# Minibinder variants against the ribonuclease P protein component

The target is the ribonuclease P protein component from Planctomycetota.

Target sequence: MTQFLFPKFRHLRKAGEFQHVYGLRQRAGDSHLLIFAAANSHPYTRIGLSVSKKHGNAVTRQRIKRLMREAFRLSQHEIPGGLDLILIPRQDSGAGLEDYQTSLLRLSRKLARRLLPEIRDEDGRPAAQGNSREGG

Starting binder: DEENMEPEEKKENRLFDLYIIKFLALLKLFIAKEARKGKKVSEATEEEYLDEFGAAVNKGTAKEFVDEFEKFVDKVQ

Computed backbone of the complex, before any changes:
Amino acid sequence: MTQFLFPKFRHLRKAGEFQHVYGLRQRAGDSHLLIFAAANSHPYTRIGLSVSKKHGNAVTRQRIKRLMREAFRLSQHEIPGGLDLILIPRQDSGAGLEDYQTSLLRLSRKLARRLLPEIRDEDGRPAAQGNSREGG
Amino acid sequence: DEENMEPEEKKENRLFDLYIIKFLALLKLFIAKEARKGKKVSEATEEEYLDEFGAAVNKGTAKEFVDEFEKFVDKVQ
Repeated sequence: MTQFLFPKFRHLRKAGEFQHVYGLRQRAGDSHLLIFAAANSHPYTRIGLSVSKKHGNAVTRQRIKRLMREAFRLSQHEIPGGLDLILIPRQDSGAGLEDYQTSLLRLSRKLARRLLPEIRDEDGRPAAQGNSREGG
Repeated sequence: DEENMEPEEKKENRLFDLYIIKFLALLKLFIAKEARKGKKVSEATEEEYLDEFGAAVNKGTAKEFVDEFEKFVDKVQ
């Protein structure tokens, strides 16, 4: 398999996009991350990072954001496309890059099974006929 | 870990869902109130509120955050 790198990743941009994801209340979490998710109309998955001032000073917050972005970049070929994810790091979890990567893969796959018609097709819902690429 | 849900955890999840819904409604109301005054809430301001909400969710203090945010939004004319 030839390497596949996106020239750049996309992030959630607007409060409306965050509100949409939160409003679906589809979430999963573990000891490192809490992730909210929604299906999107893109072939790729986007991430939004939610790191408040309560996670630490600016240096600490930038480090956490960098680790989460890098975890996404290294895993994006294994993460199902078509999700908008809000990543909320657990405070004081001591997570490193591999922890975030493992959590991101596990949680995004769980969320994708609920939200993406192609992955949910095993349950008999009309996954591909009605809406999986509707916006795309 | 999260699949081990006690009855009390299920109650907490339902209350948590209610605070998500309430926060989103309050944020929309805040934006609408500012718009009526001819003000546009900046993207940075909206992101800050969403980040603070996310942190409160993460720490289990969503109720306190939403209650304070409601008081703030109520003061906006």

All structures and binding changes described here are computational predictions, not experimental observations.

## 1. N58D

N58D, in the binder's second helix, is predicted to impair binding severely. In the starting design, N58 lies against target R90 and hydrogen bonds to both that residue and the backbone of target P89. Aspartate has a similar reach but lacks the amide's hydrogen bond donor, so it may leave a charge facing the P89 carbonyl. This is an inference, since the variant cannot be placed reliably on the target. The starting design remains the template, the sequence on which mutations are made.

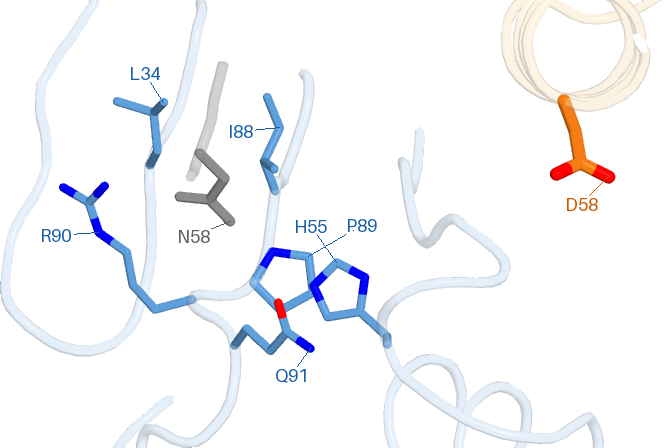
N58D laid onto the template's pose, with the old side chain gray, the new one orange, and target residues including P89, R90 and Q91 blue. These views use one predicted model apiece and draw its polar contacts as dashes; a bond that most other predictions lack is treated as absent in the text.

## 2. D17N/N58D

D17N/N58D comes out behind the template in the prediction. Binder D17, in the first helix, rests on target R25 and forms a salt bridge with target R27, which neutral asparagine cannot do. No dependable bound structure emerges, so contacts cannot explain why the pair suffers less than N58D alone. Neither mutation is kept.

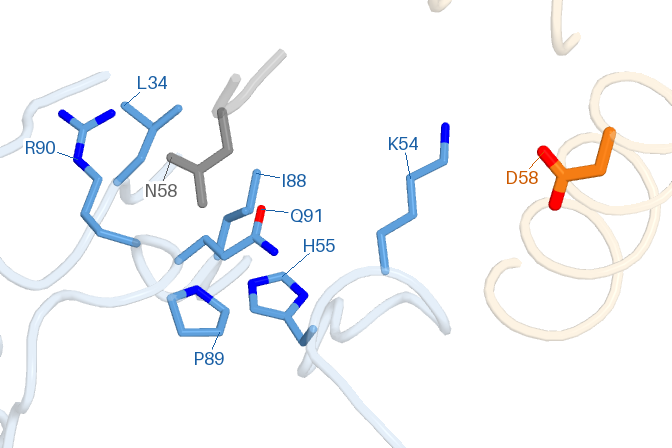
The N58D mutation of this pair, overlaid on the template's pose near target L34, I88, P89 and R90.

## 3. D17H

With D17H, predicted affinity is lower. A mostly neutral ring replaces the small carboxylate beside target R25 and R27. The binder's position becomes uncertain, but losing the charge that complements these two arginines is a plausible cause. The template keeps D17.

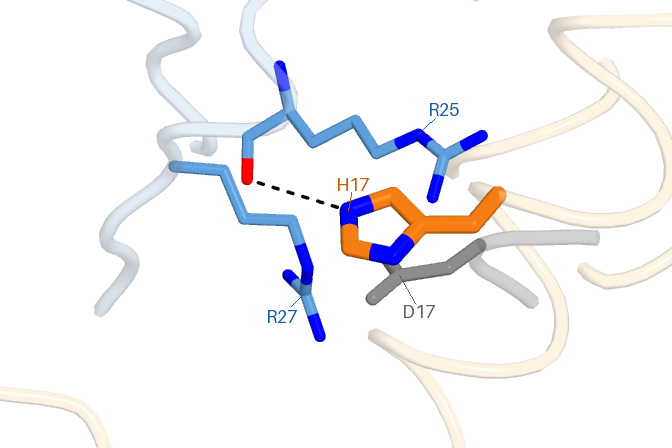
D17H beside target R25 and R27.

## 4. L24N

L24N is far inferior by the score. Binder L24, further along the first helix, sits against Q19 and Y22 on a target helix. Asparagine is similar in size but polar, and probably makes a poor partner for the tyrosine ring. The model finds no convincing arrangement for this complex, and leucine stays.

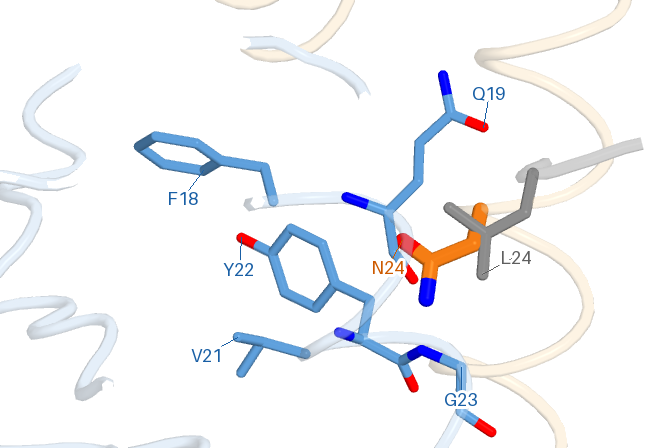
L24N superimposed on the template's pose, with target F18, Q19, Y22 and G23.

## 5. G54L

G54L lowers predicted affinity sharply. Binder G54, in the second helix, only grazes target Y22, S50 and I88. Such light contact could suggest a cavity to fill, yet the leucine variant has no well-defined binding mode. More likely, the helix passes too close to the target here to admit a large side chain. The template is unchanged.

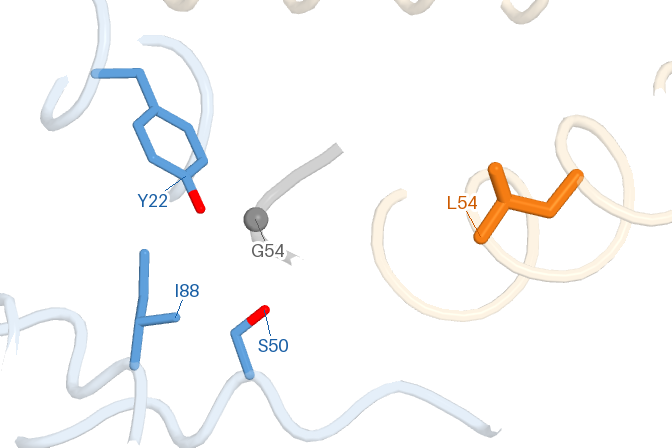
G54L laid onto the template's pose among target Y22, S50 and I88.

## 6. F16I

F16I is predicted to improve binding greatly. Phenylalanine at this first-helix position contacts target R27 and F36, whereas isoleucine touches only R27. The gains appear in the binder's other helix: E43 hydrogen bonds to the backbone of target A15, E46 hydrogen bonds to target Q19, and L50 exchanges contact with target F18 for target Q19. The smaller side chain may let the whole binder settle more favorably, at the cost of a local contact. This design becomes the template.

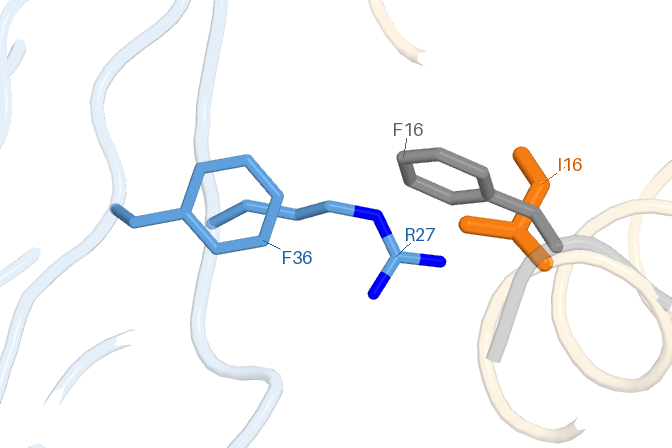
F16I with target R27 and F36.

## 7. N13W/D17E

N13W/D17E falls far behind in the prediction. In the template, binder N13 just brushes target R27, while binder D17 forms the salt bridge with it and leans on target R25. Tryptophan adds considerable bulk, and glutamate moves the charge outward by one carbon. Either could disturb the fit around the arginines, but with two mutations and no trustworthy structure the cause is unresolved. Both are dropped.

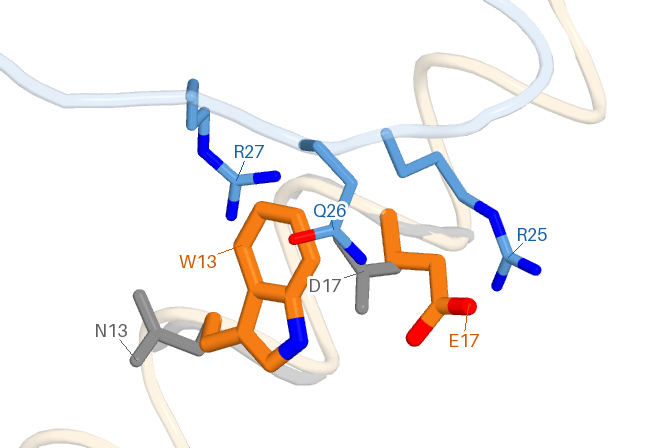
N13W/D17E overlaid on the template's pose beside target R25, Q26 and R27.

## 8. I20W

For I20W, predicted affinity is much lower. Binder I20 nestles among target Y22, R25 and F36, a setting suited to a compact hydrophobic residue. An indole ring is presumably too large for that space, although the model cannot position the variant well enough to show a clash. Isoleucine is retained.

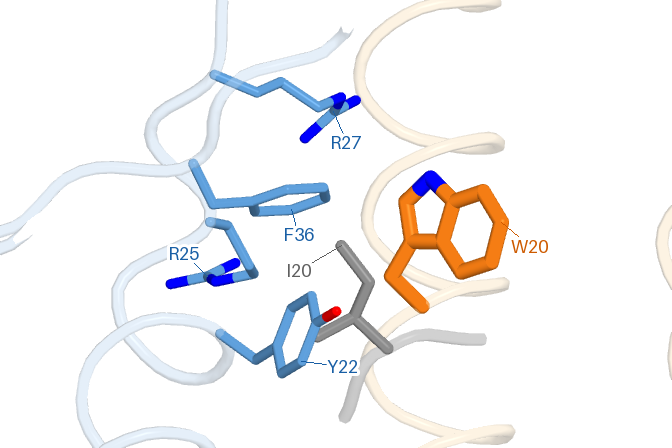
I20W placed on the template's pose among target Y22, R25, R27 and F36.

## 9. K59H

K59H is about level with the template by the score. Lysine at this second-helix position makes only glancing contact with target Q91, while histidine lies against it and forms a hydrogen bond. The new bond may merely replace interactions with water, giving no net benefit. The mutation is not carried forward.

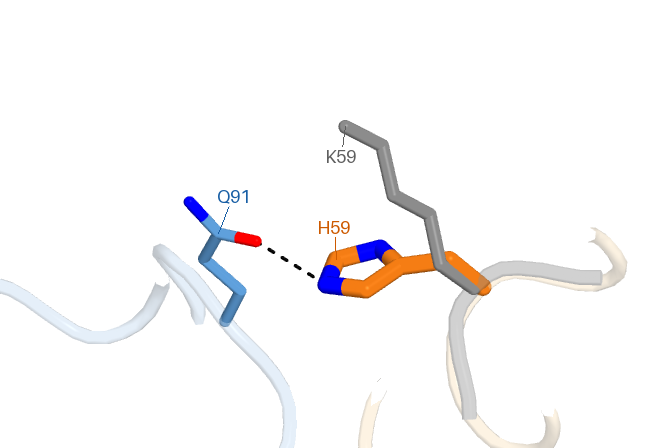
K59H next to target Q91.

## 10. N58E

N58E comes out ahead in the prediction. Like asparagine, glutamate contacts target L34, I88 and R90 and keeps a backbone hydrogen bond to R90. It gives up the other bond to R90 and the one to the target P89 backbone, but bonds to both the side chain and backbone of target Q91. The backbone of binder A55 also gains a hydrogen bond to target Q91.

Aspartate, tried on the earlier template, has the same charge and fares much worse. This suggests that reach matters, with the extra methylene bringing the carboxylate to suitable donors in the target loop. The template now carries F16I/N58E.

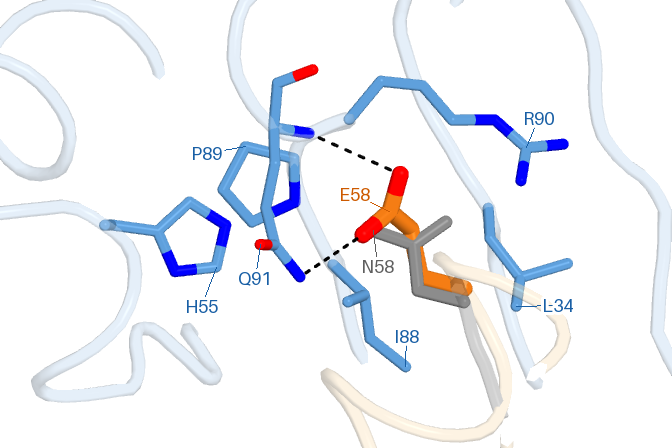
N58E with target L34, I88, P89, R90 and Q91.

## 11. L24F

L24F is predicted to impair binding substantially. Phenylalanine still meets target Q19 and Y22, and binder L50 and A55 gain contacts with target F18 and K54, respectively. However, binder I20 and I21 both lose target R25, and binder L27 loses target Q19. The larger ring seems to hold its own place while prying its neighbors on the first helix away. The template keeps L24.

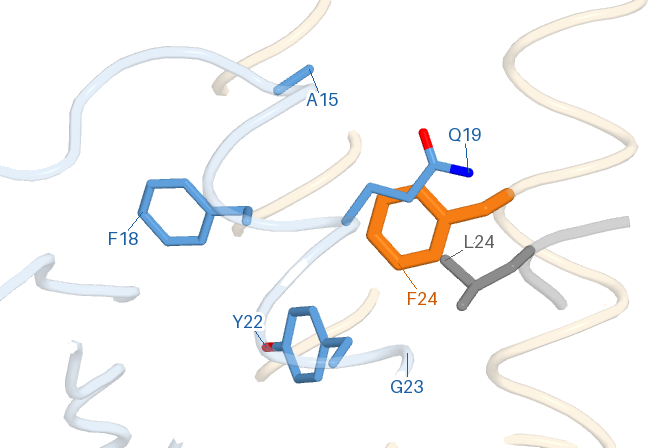
L24F against target A15, F18, Q19 and Y22.

## 12. L24G/E48H

By the score, L24G/E48H is markedly inferior. Glycine loses leucine's contact with target Y22 and scarcely reaches target Q19. In the second helix, histidine gives up the salt bridge from binder E48 to target K53 and finds no lasting partner. The contacts that binder E43, E46 and L50 gained with F16I also disappear, and L50 returns to target F18. Lost packing and lost charge pairing could both contribute, and neither mutation is adopted.

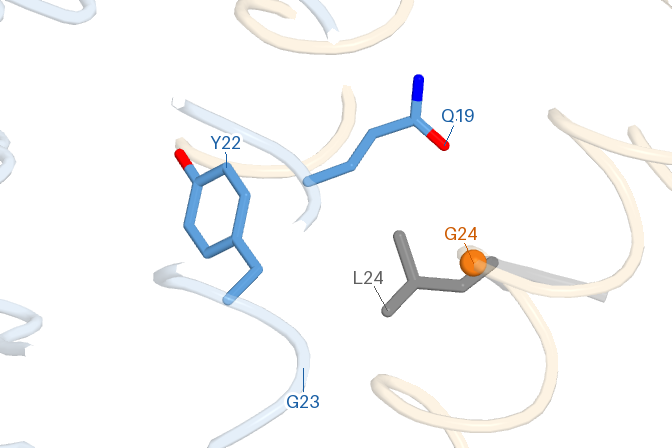
The L24G mutation of this pair, near target Q19, Y22 and G23.

## 13. L24W

L24W gives a far lower predicted affinity. Tryptophan contacts target F18 and Q19 in place of leucine's Q19 and Y22, and the binder shifts on the target. Binder I20 and I21 again lose target R25, and binder N13 loses a backbone hydrogen bond to target R27. Together with the other variants here, this points to a site that needs a hydrophobic side chain of about leucine's size. The template stands.

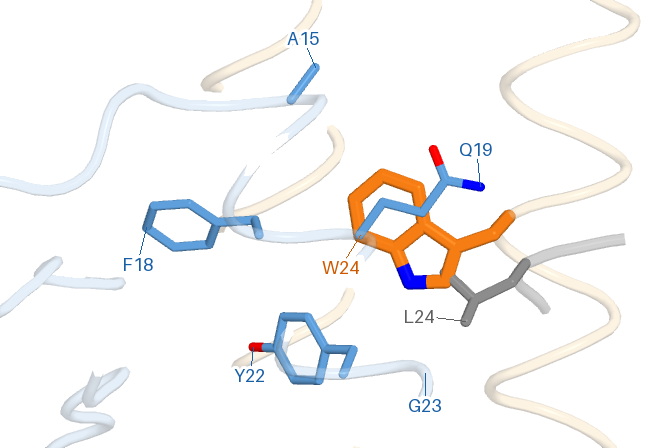
L24W beside target A15, F18, Q19 and Y22.

## 14. E58Y

E58Y comes out far behind in the prediction. Of glutamate's partners, target L34, I88, P89, R90 and Q91, tyrosine retains only R90. The hydrogen bonds at this position vanish, along with the one from binder A55 to target Q91. A rigid aromatic ring apparently cannot fit the loop as a flexible chain ending in a carboxylate does. E58 stays in the template.

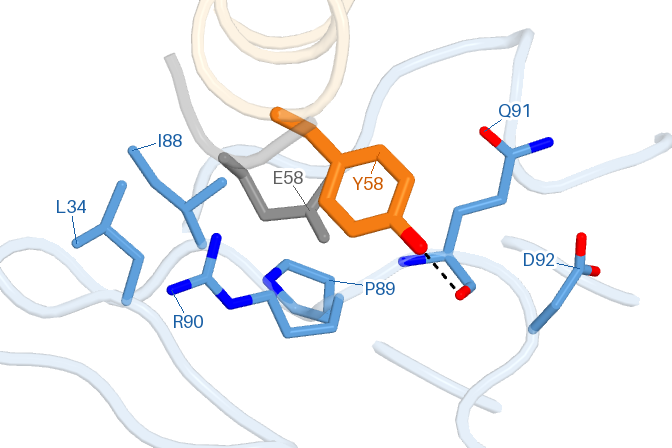
E58Y with target L34, I88, P89, R90 and Q91.

## 15. E47M/D51H

E47M/D51H is superior by the score. Binder E47, in the second helix, has no consistent target partner, whereas methionine reaches the nonpolar side chains of target A15 and F18. One turn along, histidine keeps aspartate's hydrogen bond to target S50 and its contacts with S50 and S52, while trading target V51 for F18. Better coverage of that phenylalanine is a reasonable explanation, though the benefit cannot be assigned to either mutation alone. Both enter the template.

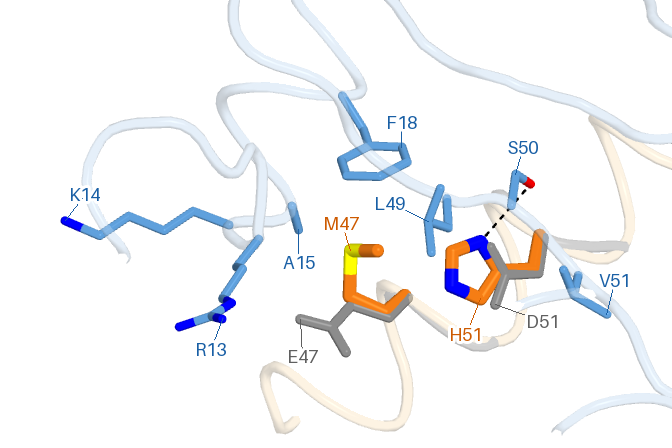
E47M/D51H near target A15, F18, S50 and V51.

## 16. D17T

D17T is predicted to impair binding. Threonine maintains contact with target R25 but cannot form the salt bridge with target R27. Binder N13 gains a hydrogen bond to that arginine, while the distant salt bridge between binder E48 and target K53 is lost. As with D17H, the result suggests that a negative charge is useful here. The mutation is not kept.

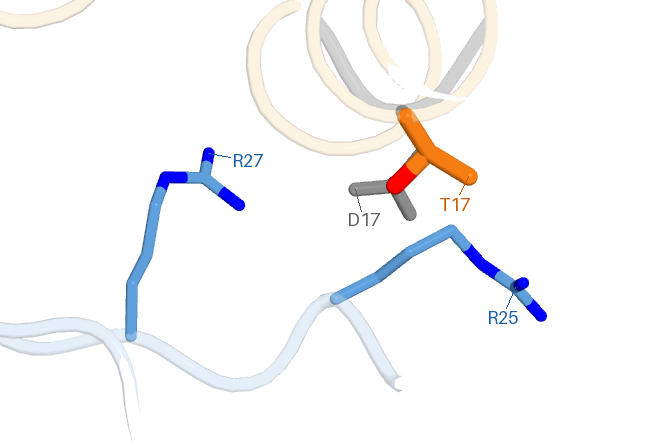
D17T beside target R25 and R27.

## The final design and what the target wants

The best design overall is design 15, which carries F16I/E47M/D51H/N58E. Its predicted affinity is much higher than that of the starting binder, and its interface is modelled with confidence.

Final sequence: DEENMEPEEKKENRLIDLYIIKFLALLKLFIAKEARKGKKVSEATEMEYLHEFGAAVEKGTAKEFVDEFEKFVDKVQ

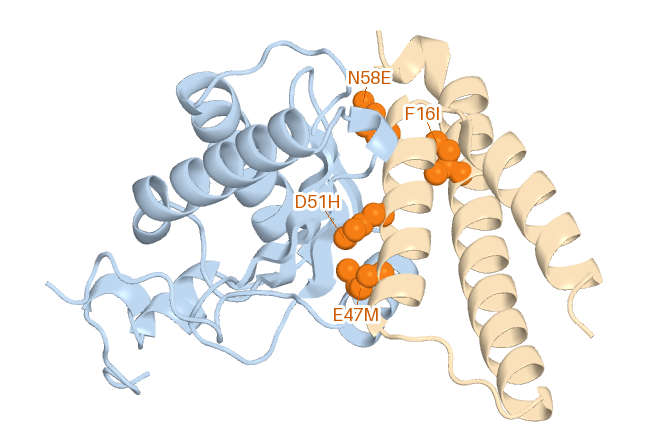
The final complex, with the target pale blue, the binder pale orange, and side chains that differ from the start as orange spheres.

On the binder's first helix, the predictions favor medium-sized aliphatic residues: I16 against target R27, I20 among target Y22, R25 and F36, and L24 against target Q19 and Y22. Aromatic residues do much worse at all three positions. Beside them, binder D17 supplies a short acidic side chain for target R27.

On the second helix, the predictions favor glutamate at 58, which in the final model hydrogen bonds to target Q91 and also forms a salt bridge with target R90. Binder M47 and H51 are favored as a pair, covering target F18 while preserving the hydrogen bond to target S50. Binder L50 adds hydrophobic contact with target A15 and Y22, and binder E48 pairs with target K53, though neither is tested alone.

The changes to avoid, according to the predictions, are bulk at binder position 54, aromatic rings at 16, 20 and 24, a polar residue such as asparagine at 24, loss of the charge at 17, and aspartate or tyrosine at 58. An added contact does not by itself raise predicted affinity, so each side chain is best judged by how the whole interface fits around it.